User: The target is non-muscle cofilin 1-like from Acanthomorphata: MASGVRVSDEVLALFNKMRVHHSGDDYQEHSKFVLLKIDNDKIIVDEDNNLKVKDVKGDENVYKRLTSLLPKKQCCYALYDCCYETKETAKEDLVFIMWAPQDAPIKQRMLYASSCTGFKKALPGIKHEWQINDDADVCDENCLLEKLAPKGTVKALEGKELRSSHHHHDH
The starting design is a 73-residue minibinder: NDEEEEAELRRFSLAELEYLIRLAIDEIAFLRRLRRQSSRRASRRRLDRELRIVRRYARILRRVRREKLRAAQ

Predicted complex (target, then binder):
Amino acid sequence: MASGVRVSDEVLALFNKMRVHHSGDDYQEHSKFVLLKIDNDKIIVDEDNNLKVKDVKGDENVYKRLTSLLPKKQCCYALYDCCYETKETAKEDLVFIMWAPQDAPIKQRMLYASSCTGFKKALPGIKHEWQINDDADVCDENCLLEKLAPKGTVKALEGKELRSSHHHHDH
Amino acid sequence: NDEEEEAELRRFSLAELEYLIRLAIDEIAFLRRLRRQSSRRASRRRLDRELRIVRRYARILRRVRREKLRAAQ
Repeated sequence: MASGVRVSDEVLALFNKMRVHHSGDDYQEHSKFVLLKIDNDKIIVDEDNNLKVKDVKGDENVYKRLTSLLPKKQCCYALYDCCYETKETAKEDLVFIMWAPQDAPIKQRMLYASSCTGFKKALPGIKHEWQINDDADVCDENCLLEKLAPKGTVKALEGKELRSSHHHHDH
Repeated sequence: NDEEEEAELRRFSLAELEYLIRLAIDEIAFLRRLRRQSSRRASRRRLDRELRIVRRYARILRRVRREKLRAAQ
């Protein structure tokens, strides 16, 4: 990467495991939401801040539980195995998150932004990229829903049914 | 403020300043791309705010670099 930041083998292994859908494997042990950080010019897994499918089983609001991990004063990347339902089908897509909150140091925000393009090249097959810099965008699920289904309607996010407030953007 | 930012940045070497300028250029390009892809007014407004912050920082970095180049004459 132009920033001089490298991707650890651990992150690459985690990504390859997360991008594969398995109904016959021990799905409860699958990584659901994993934070990644730049440490000593290397992107590594934040081992204290990851959740597996089993860790959020039975939670009333899985989306809120997962996104609560995002630090308020630091940048991070995240890989999120997002389950949602459209009118047509149930979907499970890997979302790449760049979290760069305004309270993070500006040099850190610049470093994460500069490293982002090269990092994505090391992760072929990411379907959705989501840059977030404000808690309001995280708390408003509609910001993510627009990424997942820009022309459609998401009926449920992480098993929670949504009341559609979409009334309006047909041509 | 700009004066405090400049004082901190004057402690960096010319090579470090040039590296930081490159990072800022990359972030500006990244934010502009995301802004073009954004359909929501609130999202574009947040990206415009971030662009102003990084562009201001890049301007300060270039000013400090110019001062160091003159001092090396």
Where do they meet?

Model: The binder's second and third helices lie against a target helix bearing R109, M110, L111, A113 and S114. The site extends to S3 near the target's N terminus, to M98 and Q131 on strands, and to an acidic patch including D134, D137 and E146. Every structure and binding effect here is computed, and none is measured.

User: What does E27R/E50D do in the first round?

Model: It scores far below the starting design. Binder E27 originally lies against target M110 and A113, while E50 forms a salt bridge with R109 and a hydrogen bond to N133. The variant has no reliable placement on the target. A shorter aspartate might fall short of those partners, but the two mutations cannot be judged separately here.

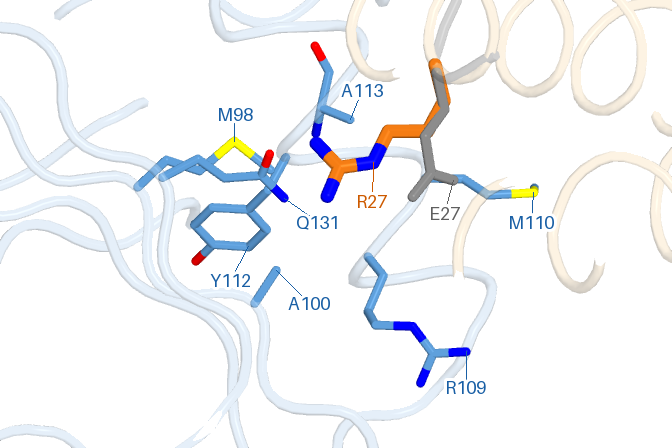
E27R laid onto the earlier pose near target R109, M110 and A113, with the old side chain gray, the new one orange and target residues blue. Each close-up shows one of several predicted models, with close polar atoms joined by dashes; the discussion ignores those that don't recur across predictions.

User: What about L23D?

Model: Predicted affinity falls sharply. Binder L23 nestles against target S3, M110 and L111, and with aspartate no dependable complex emerges. Burying a charge against methionine and leucine is probably costly.

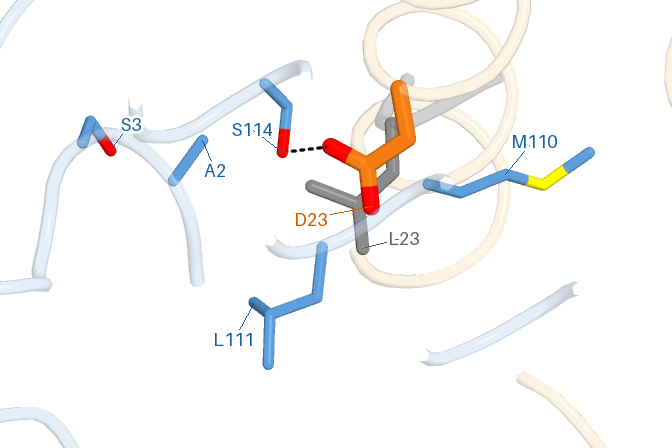
L23D beside target S3, M110, L111 and S114.

User: And L23Q/F30Y?

Model: The modelled interaction gets much weaker, and the binding pose becomes uncertain. Glutamine puts a polar amide in L23's greasy spot. Tyrosine adds a hydroxyl to binder F30, which rests against target M98, A113, C116 and Q131. Either could be responsible.

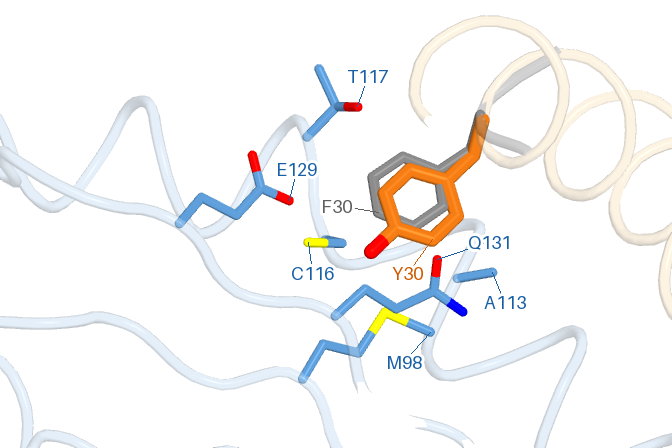
F30Y laid onto the earlier pose near target M98, A113, C116 and Q131.

User: How does L14I/E27R fare?

Model: It scores far above the starting design and becomes the working design. Binder position 14 has no lasting target contact with either side chain. R27 keeps the glutamate's contacts with target M110 and A113, adds a hydrogen bond to N133, and lies along R109 despite their like charges. Binder E50 also settles against R109, and V54 against M110.

Arginine's reach plausibly helps, with E50 perhaps offsetting the positive charge, though neither mutation is tested alone. Since R27 is tolerated here, E50D becomes the likelier suspect in the first round.

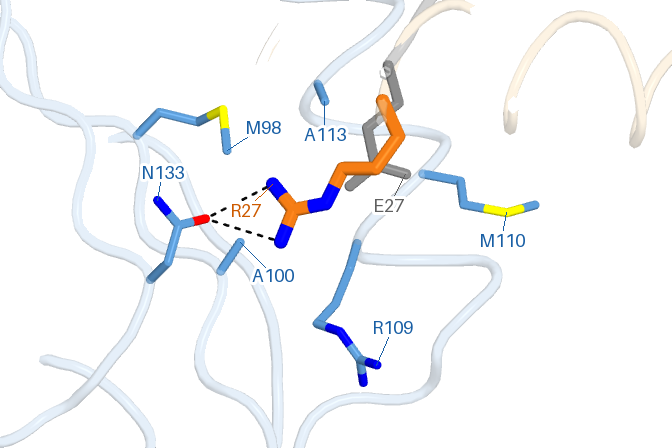
E27R among target R109, M110, A113 and N133.

User: What does L23D do on this background?

Model: The variant is far less likely to bind than the working design, by the model. L23 still sits against target S3, M110 and L111, and replacing it again leaves no credible pose. The new contacts nearby apparently cannot compensate for losing that hydrophobic side chain.

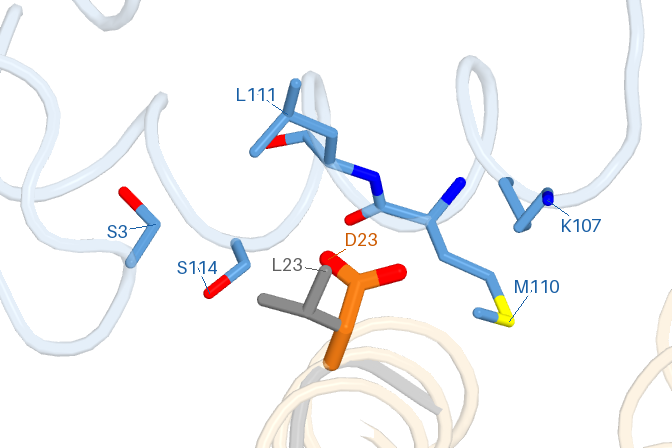
L23D laid onto the earlier pose near target S3, M110 and L111.

User: And combined, as L23D/R40S?

Model: Predicted affinity again falls steeply, with no trustworthy placement. Serine cannot replace the salt bridge from binder R40 to target E146. But L23D alone already causes a large drop, so this says little about position 40.

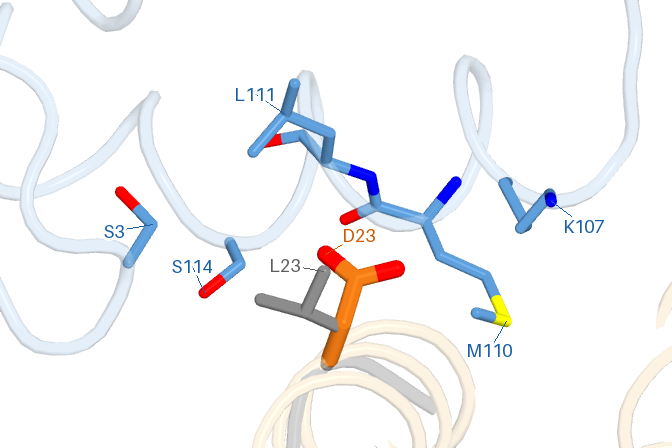
L23D laid onto the earlier pose, with target K107, M110, L111 and S114.

User: What happens with L34S/Y57W?

Model: It scores far below the working design and cannot be placed reliably. Binder L34 only grazes target Q131 and N133, while Y57 covers I106, K107 and M110. Tryptophan may be too bulky there, or serine may remove useful nonpolar surface and make its helix less stable. This round cannot distinguish the two.

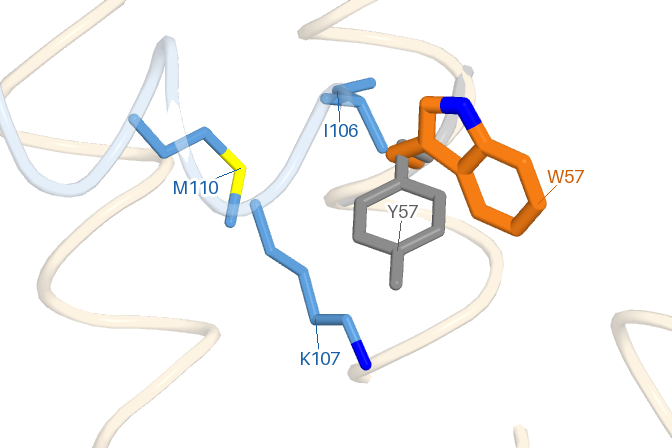
Y57W laid onto the earlier pose beside target I106, K107 and M110.

User: What about F30M?

Model: The modelled interaction gets stronger, and F30M joins L14I/E27R in the working design. M30 touches the same target residues as phenylalanine: M98, A113, C116 and Q131. Elsewhere, binder L31 now meets N133 and R46 meets A136. The unchanged partners leave the gain unexplained, but a flexible hydrophobic chain may fit this pocket better than a rigid ring and let its neighbors settle closer.

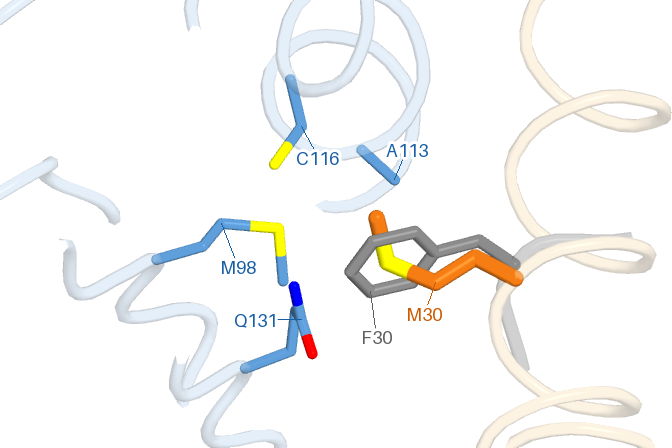
F30M among target M98, A113, C116 and Q131.

User: How does L34Q do?

Model: Predicted affinity falls a long way. In the working design, binder L34 leans on target Q131, and with glutamine the pose is no longer dependable. That is a large effect for a modest contact, which may mean leucine's nonpolar bulk also supports the binder's own structure.

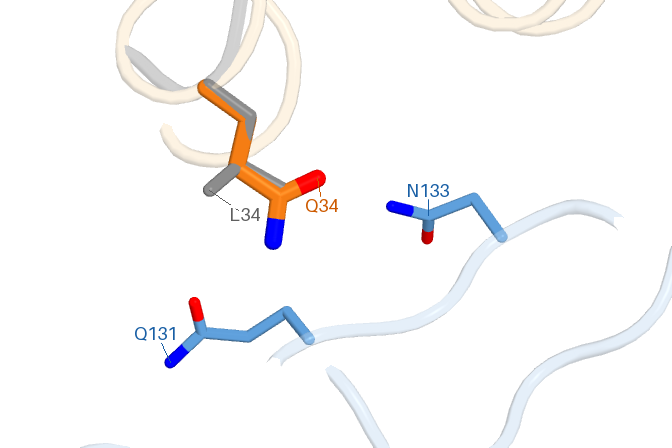
L34Q laid onto the earlier pose near target Q131 and N133.

User: And L23I/R46D?

Model: By the model, this variant is much less likely to bind, and its position is unresolved. Binder L23 now touches target S114 as well as S3, M110 and L111. Isoleucine keeps the hydrophobicity but branches nearer the backbone. R46 lies by A136 and forms salt bridges with D134 and D137, which aspartate would be expected to repel. The charge reversal is an obvious suspect, but the shape change may matter too.

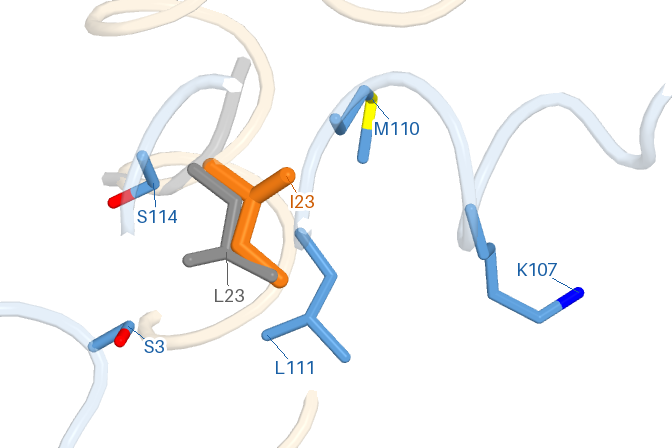
L23I laid onto the earlier pose near target S3, M110, L111 and S114.

User: What does R40S do alone?

Model: It scores well below the working design, a large drop. From the loop between the binder's contacting helices, R40 forms a salt bridge with target E146, hydrogen-bonds to H169, and lies against N142. Serine gives no convincing pose, probably because it lacks both the reach and the charge.

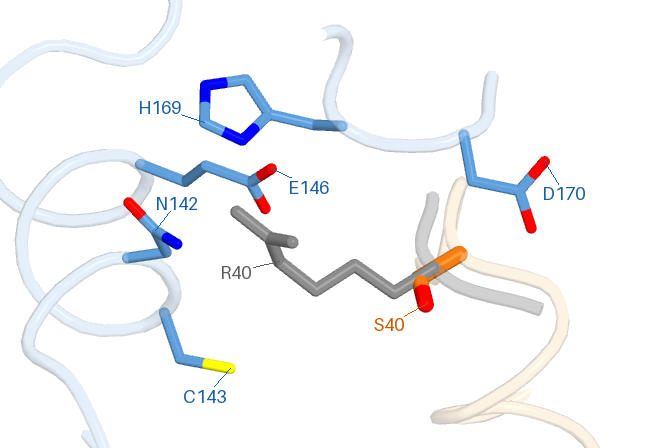
R40S laid onto the earlier pose near target N142, E146 and H169.

User: What about S39D/R46Q?

Model: The modelled interaction gets far weaker, leaving the pose in doubt. Binder S39 hydrogen-bonds to target E146, so aspartate would set one acid beside another. Glutamine at 46 cannot form the salt bridges to D134 and D137. Both make the binder more negative opposite an acidic patch, a plausible cause, though their shares are unknown.

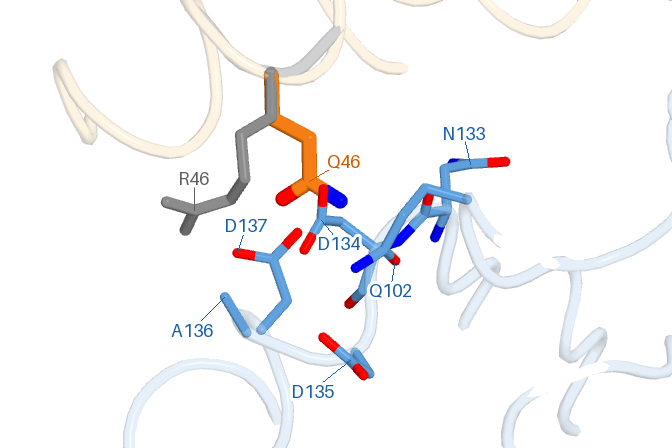
R46Q laid onto the earlier pose near target D134, A136 and D137.

User: And R40E?

Model: Predicted affinity falls heavily, and no reliable complex forms in the model. Glutamate is longer than serine, but it would face target E146 with a like charge where arginine makes a salt bridge. Together with R40S, this suggests the position needs a positive side chain.

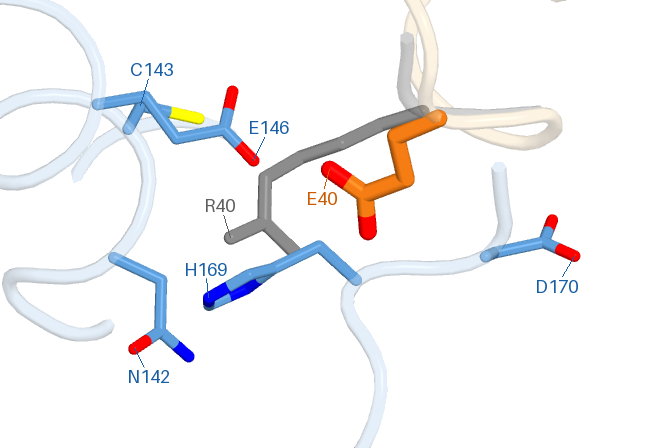
R40E laid onto the earlier pose near target N142, E146 and H169.

User: How does L34A/R40E fare?

Model: It too scores far below the working design, without a settled pose. Alanine trims the binder side chain that meets target Q131, and glutamate again gives up the salt bridge to E146. R40E suffices for a large drop, so the effect of L34A is hidden.

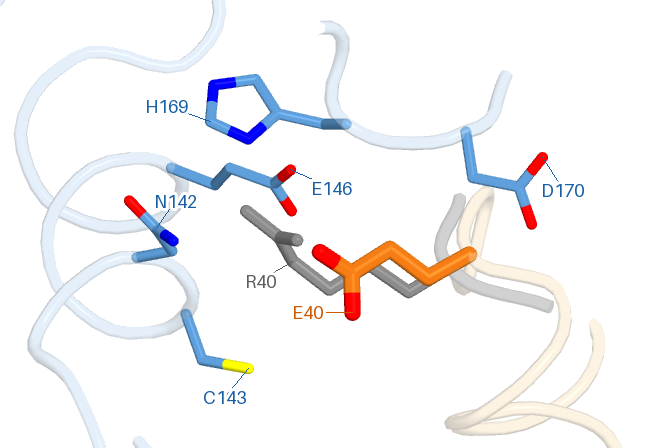
R40E laid onto the earlier pose, with target N142, C143, E146, H169 and D170.

User: What does R41K do?

Model: Predicted affinity stays about the same, and the mutation is not kept. Binder R41 only brushes target D170, and lysine makes no lasting contact, while binder R49 gains a salt bridge with D134. Keeping the charge at such a peripheral position seems to change little.

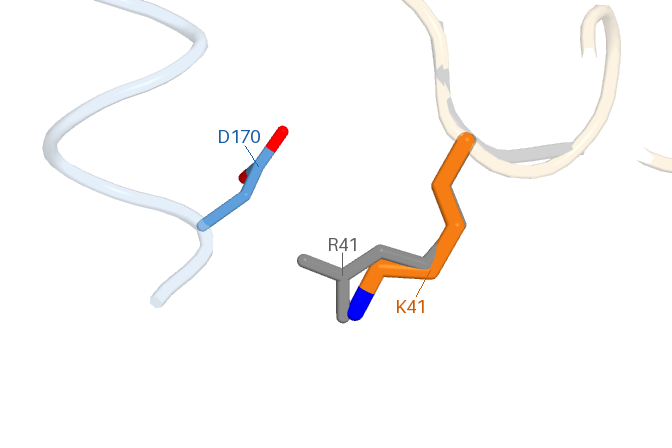
R41K near target D170.

User: Which design comes out best overall?

Model: The one carrying L14I/E27R/F30M, which scores far above the start and has a confidently predicted interface: NDEEEEAELRRFSIAELEYLIRLAIDRIAMLRRLRRQSSRRASRRRLDRELRIVRRYARILRRVRREKLRAAQ

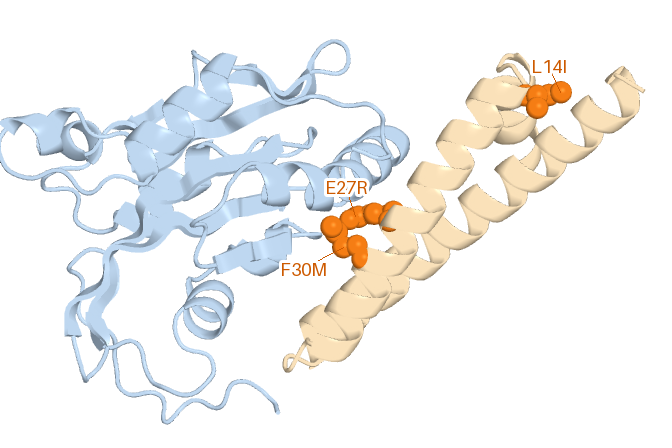
The whole final complex, with the target pale blue, the binder pale orange and side chains that differ from the start as orange spheres.

User: So what does this target want from a binder?

Model: The predictions favor a hydrophobic center around target M110, with leucine at binder position 23 and A24, V54 and Y57 alongside. They prefer methionine to phenylalanine at 30, against target M98, A113 and C116, and leucine to glutamine at 34. Binder R27 with E50 appears to suit target R109 and N133, though R27's benefit is seen only together with L14I. Binder Y19 and D26 hydrogen-bond to target S3 and S114, but go untested.

At the acidic patch, the predictions favor positive side chains with reach: binder R40 for target E146 and, on evidence from paired mutations only, R46 for D134 and D137. They argue against aspartate at 23 and serine or glutamate at 40. More tentatively, they discourage shortening E50, enlarging Y57, or adding acids at 39 and 46.